# Editing a minibinder against a crystallin domain protein

The binder covers a patch of beta strands and adjoining loops, where aromatic and aliphatic side chains lie among threonines and a glutamate. This surface belongs to a Streptomyces killer toxin-like beta/gamma crystallin domain-containing protein from Actinomycetes, and the 63-residue binder meets it with two helices.

Target sequence: MATMFTLAAITAATLVTTASPAAATASGCTAARDIGLVCGEVIGSGLHISTATVTRTRPGWPVSGNVCDYQGLITVYNSSGSQIYQQRSPKHSGCTFYIGWFDFNVNRYFPNNSKISLSFYEYGVHQGTVSFKITT

Starting binder: MSRAERKEIAQEKLLALLRKFRKLKKKENERGYLTKKEKEEFYRNFKEFFEIFEKSKDLEKDQ

A model of the two together, with the target as the first chain:
């Protein structure tokens, strides 16, 4: 009985547009928990994912545009919903104005119909998740 | 132009702007500053970025 507690980060997802064997990019954005956006970018070919980037943008007029103590997370689930891959970025100490991001080197194949999720955290608080489907 | 095509174009523009933001931010981190022109470009494009996102939300509502 898994009672892990974590609330699912629910967000709009953009399916990976089919492209094989040429390199392809899937991208999408969702509103962050606070003001601004969380955006994902996935570069791959077919079932192979090369890189994935999660980016946080925060407008700051007139108040604050700081993105602080942030961390990215990539998680991949197979078609049955089981987690089969995860990588956490180093935590970025301190603040940066307007934008923070992390580039994940993935460089691996995933099963057809897997889901790749990119999440962004600030001060350990989830800001948003964008997800993409990995298909042939 | 279909709704799906308009959404795809908006997403491509958002991605292009994100790449510009990251490039300018890398330059600021390495150099320690941005010029006045670079700051103005960043803020102008940053505003455009959020406007594109808000407009693209309407395309999704018509599912």
């Amino acid at each position: 009985m898994a009672t892990m507690f974590t609330l699912a980060a629910i967000t709009a997802a953009t399916l990976v547009t089919t492209a094989s064997p040429a390199a392809a990019t899937a991208s999408g954005c969702t509103a962050a928990r606070d003001i601004g956006l969380v955006c994902g970018e996935v570069i791959g070919s077919g079932l192979h994912i090369s890189t994935a980037t999660v980016t946080r943008t925060r407008p700051g007029w007139p108040v604050s545009g700081n993105v602080c103590d942030y961390q990215g997370l990539i998680t991949v689930y197979n078609s049955s919903g089981s987690q089969i891959y995860q990588q956490r970025s180093p935590k970025h100490s301190g603040c940066t104005f307007y934008i923070g991001w992390f580039d994940f080197n993935v460089n691996r194949y995933f099963p057809n119909n897997s889901k790749i999720s990119l999440s962004f955290y600030e001060y350990g608080v989830h800001q948003g998740t964008v997800s993409f489907k990995i298909t042939t | 132009m279909s709704r799906a095509e308009r959404k795809e174009i908006a997403q491509e523009k958002l991605l292009a702007l994100l790449r510009k933001f990251r490039k300018l931010k890398k330059k600021e981190n390495e150099r320690g500053y941005l010029t006045k022109k670079e700051k103005e470009e960043f803020y102008r494009n940053f505003k455009e970025f959020f406007e594109i996102f808000e407009k693209s939300k309407d395309l999704e509502k018509d599912q």

All structures and outcomes here are computed rather than measured, with each effect reflecting how a structure prediction model rates the interface.

## 1. Mutant R19D

What does R19D, a charge reversal in the binder's first helix, do?

Prediction: It is expected to impair binding greatly. Arg19 forms a salt bridge with target Glu41, which aspartate would probably repel, though the mutant cannot be placed with confidence.

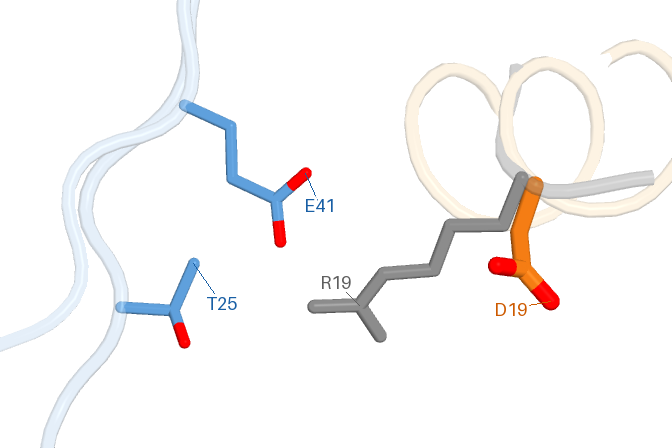
R19D overlaid on the earlier pose, with the old side chain gray, the new one orange, and target Thr25 and Glu41 blue. Only one of the repeated predictions is pictured each time, with dashes for its possible hydrogen bonds; a bond that most other predictions lack is treated as absent in the text.

## 2. Mutant F46L

How does F46L, in the second helix, fare?

Prediction: Modelled binding is much weaker. Phe46 rests against target Thr57, Arg58, Pro59, Trp61 and Tyr98. The leucine mutant has no reliable pose, so the cause is unclear.

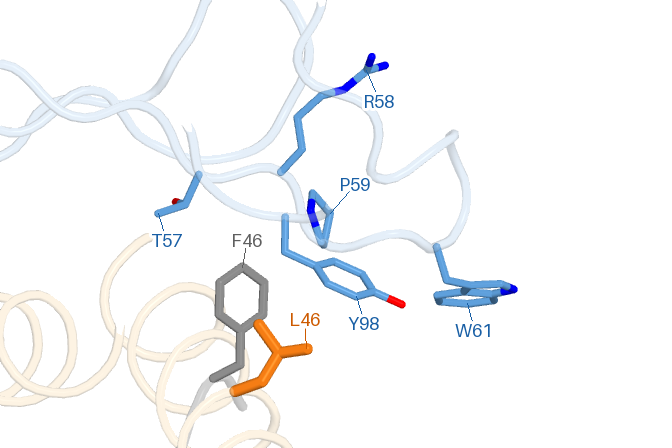
F46L with target Thr57, Arg58, Pro59, Trp61 and Tyr98.

## 3. Mutant F42Y

What if F42Y adds a hydroxyl to the second helix?

Prediction: The edit is predicted to impair binding. Phe42 touches target Tyr98, a contact that may suit a plain nonpolar ring, but the mutant's placement is uncertain.

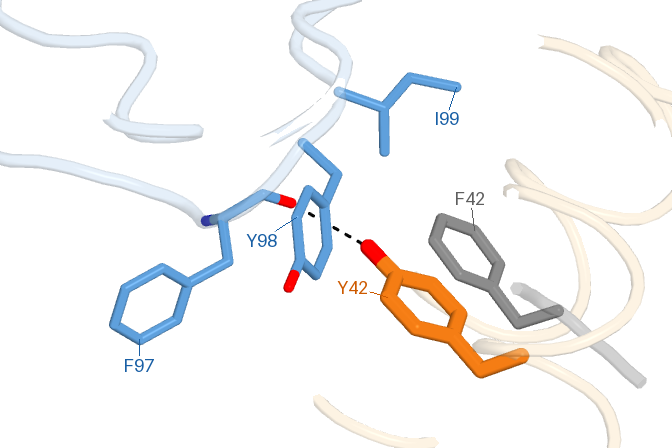
F42Y with target Phe97, Tyr98 and Ile99.

## 4. Mutant F53Y

What does F53Y do farther along that helix?

Prediction: It is predicted to improve binding greatly and becomes the best design so far. Phe53 touches target Cys29 and Leu37, whereas Tyr53 lies against Gly36, Leu37 and Pro59 and hydrogen-bonds to the Gly36 backbone, plausibly anchoring the helix.

The binder also shifts. Its Gln11 reaches target Cys29, and its Leu15 gains Cys29 and Cys39, while its Lys25, Phe42 and Tyr43 give up contacts.

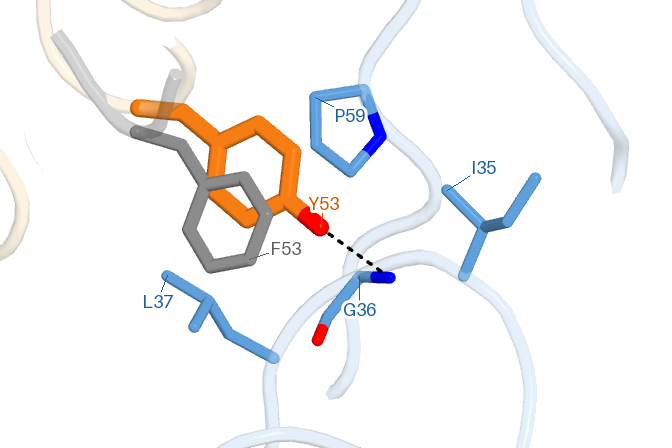
F53Y with target Ile35, Gly36, Leu37 and Pro59, the old binder overlaid on the new pose.

## 5. Mutant K47W

With F53Y carried forward, what is the effect of K47W in the second helix?

Prediction: Computed binding falls sharply. Both side chains touch target Trp61. Nearby, binder Phe46 trades target Gly60 and Ser64 for Pro59, and binder Phe21 loses target Tyr98, suggesting that the bulky ring disturbs the fit.

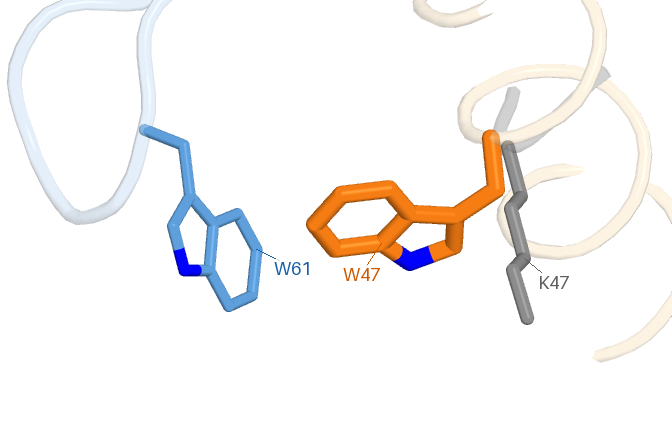
K47W with target Trp61.

## 6. Mutant K47L

How does K47L compare?

Prediction: It too is predicted to impair binding severely. Lysine's contact with target Trp61 gives way to an uncertain pose. This position may prefer a flexible, charged side chain to a hydrophobic one.

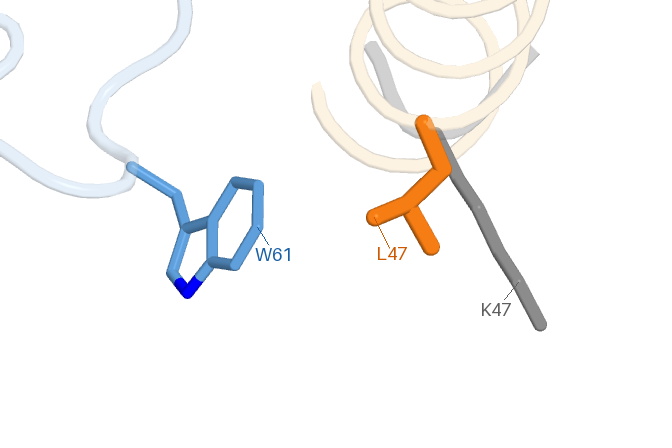
K47L with target Trp61.

## 7. Mutant F49D

What happens when F49D puts an acid in the second helix?

Prediction: A large loss of binding is expected. Phe49 covers target Thr57, Pro59 and Tyr98. Aspartate hydrogen-bonds to Tyr98 but loses Thr57, and binder Phe50 leaves target Pro59. The bond probably cannot repay the lost nonpolar packing.

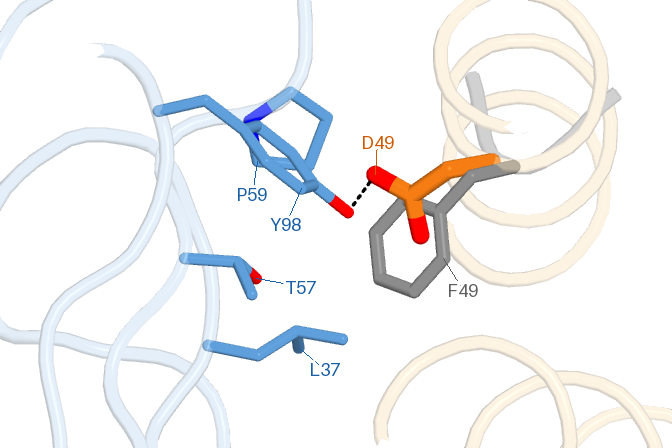
F49D with target Leu37, Thr57, Pro59 and Tyr98.

## 8. Mutant E60D

What does E60D do near the end of the second helix?

Prediction: Modelled binding is essentially unchanged, and the edit is not kept. Glu60 only grazes target Leu37 and aspartate makes no lasting contact, so little seems to be lost.

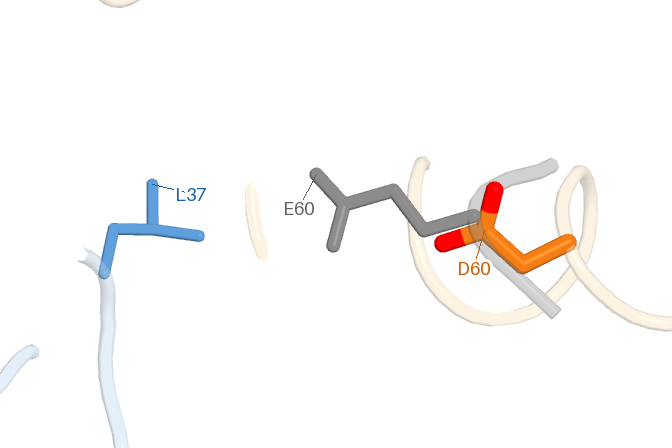
E60D with target Leu37.

## 9. Mutant F21K

What follows from F21K in the first helix?

Prediction: It is predicted to impair binding greatly. Phe21 meets target Tyr98, and lysine touches both Tyr98 and Ile99. The contacts alone do not explain the drop, though a charge may be costly against these largely nonpolar neighbours.

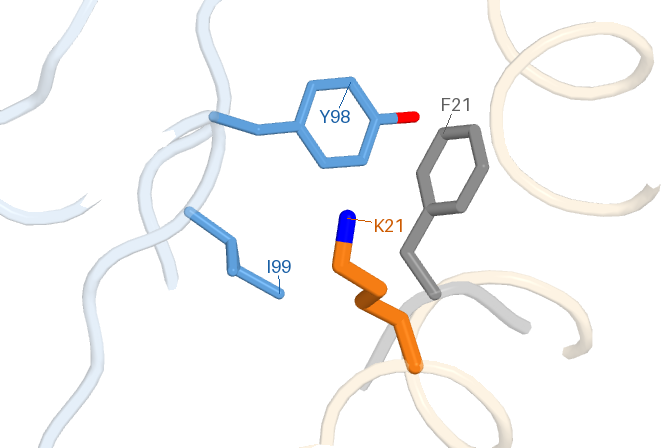
F21K with target Tyr98 and Ile99.

## 10. Mutant Y43D

How does the design respond to Y43D in the second helix?

Prediction: Computed binding is far weaker. Tyr43 merely brushes target Trp61, and aspartate has no stable partner. Yet the binder moves, and its Gln11, Leu15 and Phe21 lose target Cys29, Glu41 and Tyr98, respectively. The effect may be indirect, since aspartate tends to destabilize helices.

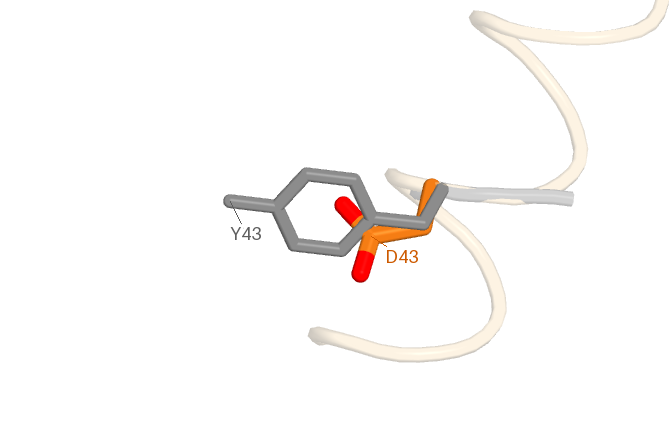
Y43D with the old binder overlaid on the new pose and no target residue near enough to draw.

## 11. Mutant F42V

What if F42V puts a smaller side chain in the second helix?

Prediction: The edit is expected to impair binding. Phe42 now contacts target Phe97, and valine, apparently too short, holds no steady contact. Binder Tyr43 gains target Trp61, while binder Phe46 loses target Gly60.

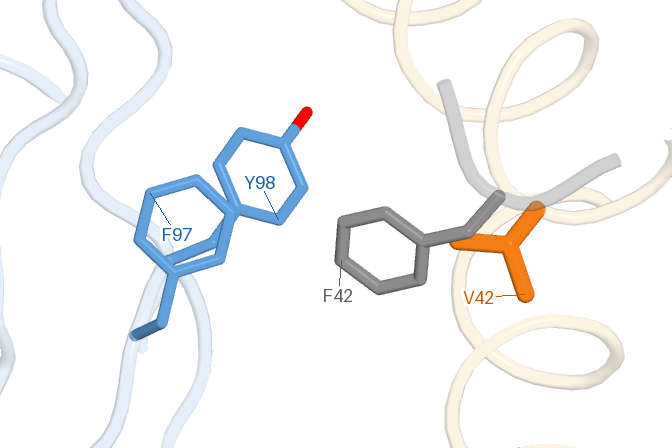
F42V with target Phe97 and Tyr98.

## 12. Mutant L18Q

How does L18Q, a polar edit in the first helix, fare?

Prediction: It is predicted to improve binding and joins F53Y in the best design so far. Leucine and glutamine both touch target Cys39, Thr55 and Thr57, so the contacts leave the gain unexplained. An amide may better suit the threonine hydroxyls.

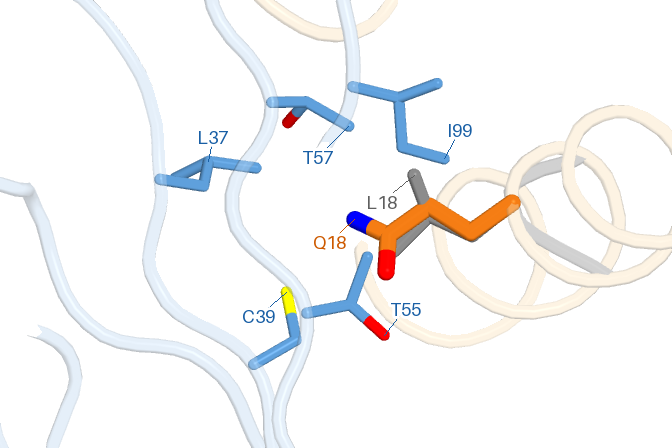
L18Q with target Leu37, Cys39, Thr55, Thr57 and Ile99.

## 13. Mutant R19K

What does R19K, which keeps the positive charge, do?

Prediction: Modelled binding drops steeply. Lysine retains the salt bridge to target Glu41 but lacks arginine's packing against it, and binder Gln11 loses target Gly28. Arginine's broad, flat end seems to matter along with its charge.

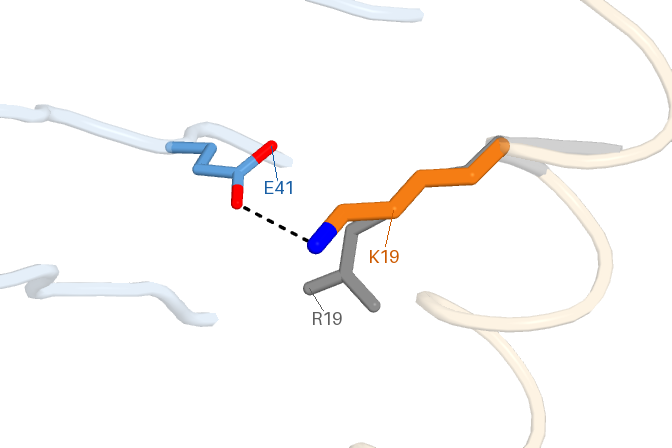
R19K with target Glu41.

## 14. Mutant L15F

What happens when L15F places a ring in the first helix?

Prediction: It is predicted to impair binding greatly. Leu15 fits against target Ser27, Cys29, Cys39 and Glu41, and phenylalanine exchanges Cys29 for Gly40. Binder Gln18 gains a hydrogen bond to target Thr57, but binder Gln11 loses target Gly28 and Cys29, including a backbone hydrogen bond. The ring may crowd this strand.

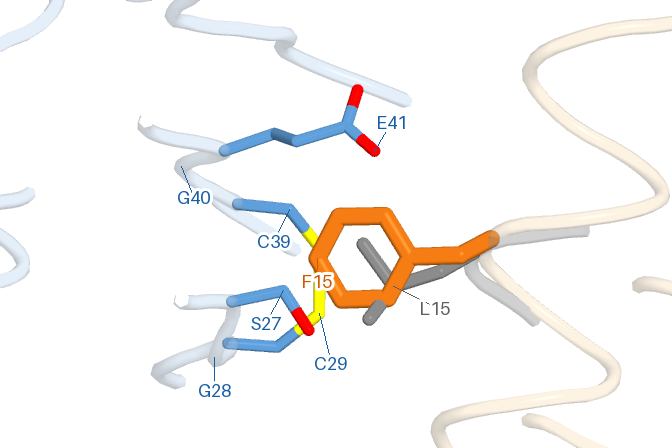
L15F with target Ser27, Gly28, Cys29, Cys39, Gly40 and Glu41.

## 15. Mutant F46A

What if F46A removes a ring from the second helix?

Prediction: Computed binding stays about level, and Phe46 is retained. Its ring touches target Trp61, Ser64, Phe97 and Tyr98. Alanine keeps only Tyr98, but hydrogen-bonds to it through the backbone, and binder Phe42 also reaches that tyrosine, perhaps compensating.

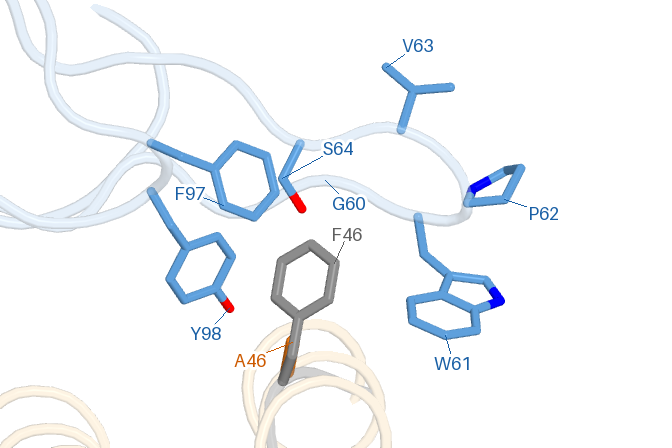
F46A with target residues including Trp61, Ser64, Phe97 and Tyr98.

## 16. Mutant E60F

What is the effect of E60F near the binder's tail?

Prediction: It is predicted to improve binding and is kept. Glu60 has no persistent contact, whereas Phe60 lies against target Cys29, Thr30, Ala31 and Leu37, with a hydrogen bond between its backbone and that of Ala31. The gain probably comes from extending the interface.

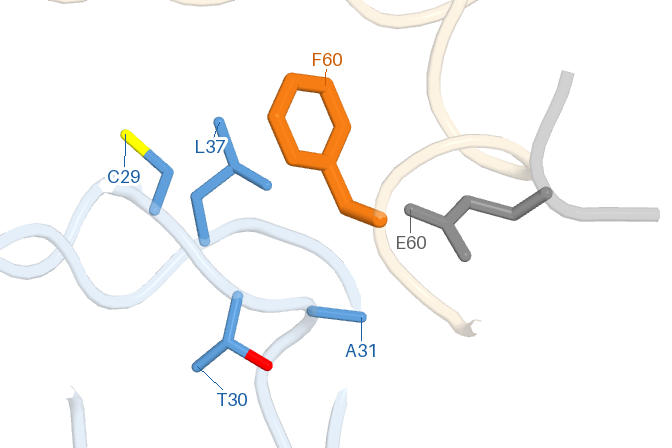
E60F with target Cys29, Thr30, Ala31 and Leu37, the old binder overlaid on the new pose.

## What does this target want from a binder?

The best design overall carries F53Y, L18Q and E60F, and is predicted to bind far better than the start, with a confidently modelled interface.

Final binder: MSRAERKEIAQEKLLALQRKFRKLKKKENERGYLTKKEKEEFYRNFKEFFEIYEKSKDLFKDQ

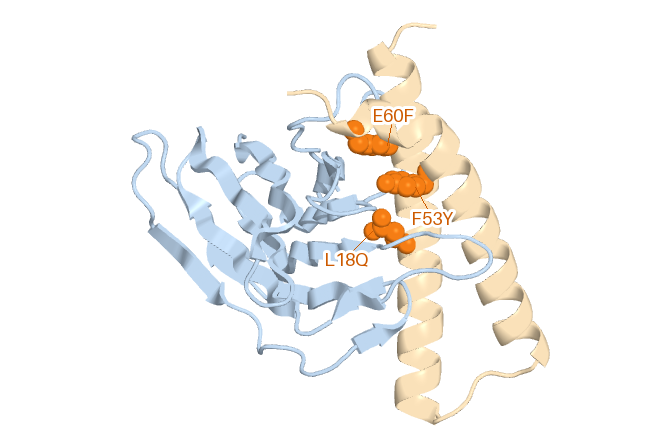
The final complex, with the target pale blue, the binder pale orange and the side chains changed by L18Q, F53Y and E60F as orange spheres.

On the binder's first helix, the predictions favor leucine at 15 against the target's cysteines, glutamine at 18 beside its threonines, arginine at 19 for its Glu41, and phenylalanine at 21 against its Tyr98 and Ile99. Binder Arg22 and Lys26, both untested, add salt bridges to target Glu41 and Asp103.

On the second helix, they favor phenylalanines at 42 and 49 around target Phe97, Tyr98 and Pro59, tyrosine at 53 to bond with the target's Gly36 backbone, and phenylalanine at 60 over its Ala31 and Leu37. Binder Tyr43 and Lys47 are best retained despite their sparse contacts. Position 46 is unsettled, tolerating alanine in one background but not leucine in another.

The predictions disfavor aspartate at binder positions 19, 43 and 49, lysine at 19 and 21, a ring at 15, hydrophobic replacements at 47, and valine or tyrosine at 42.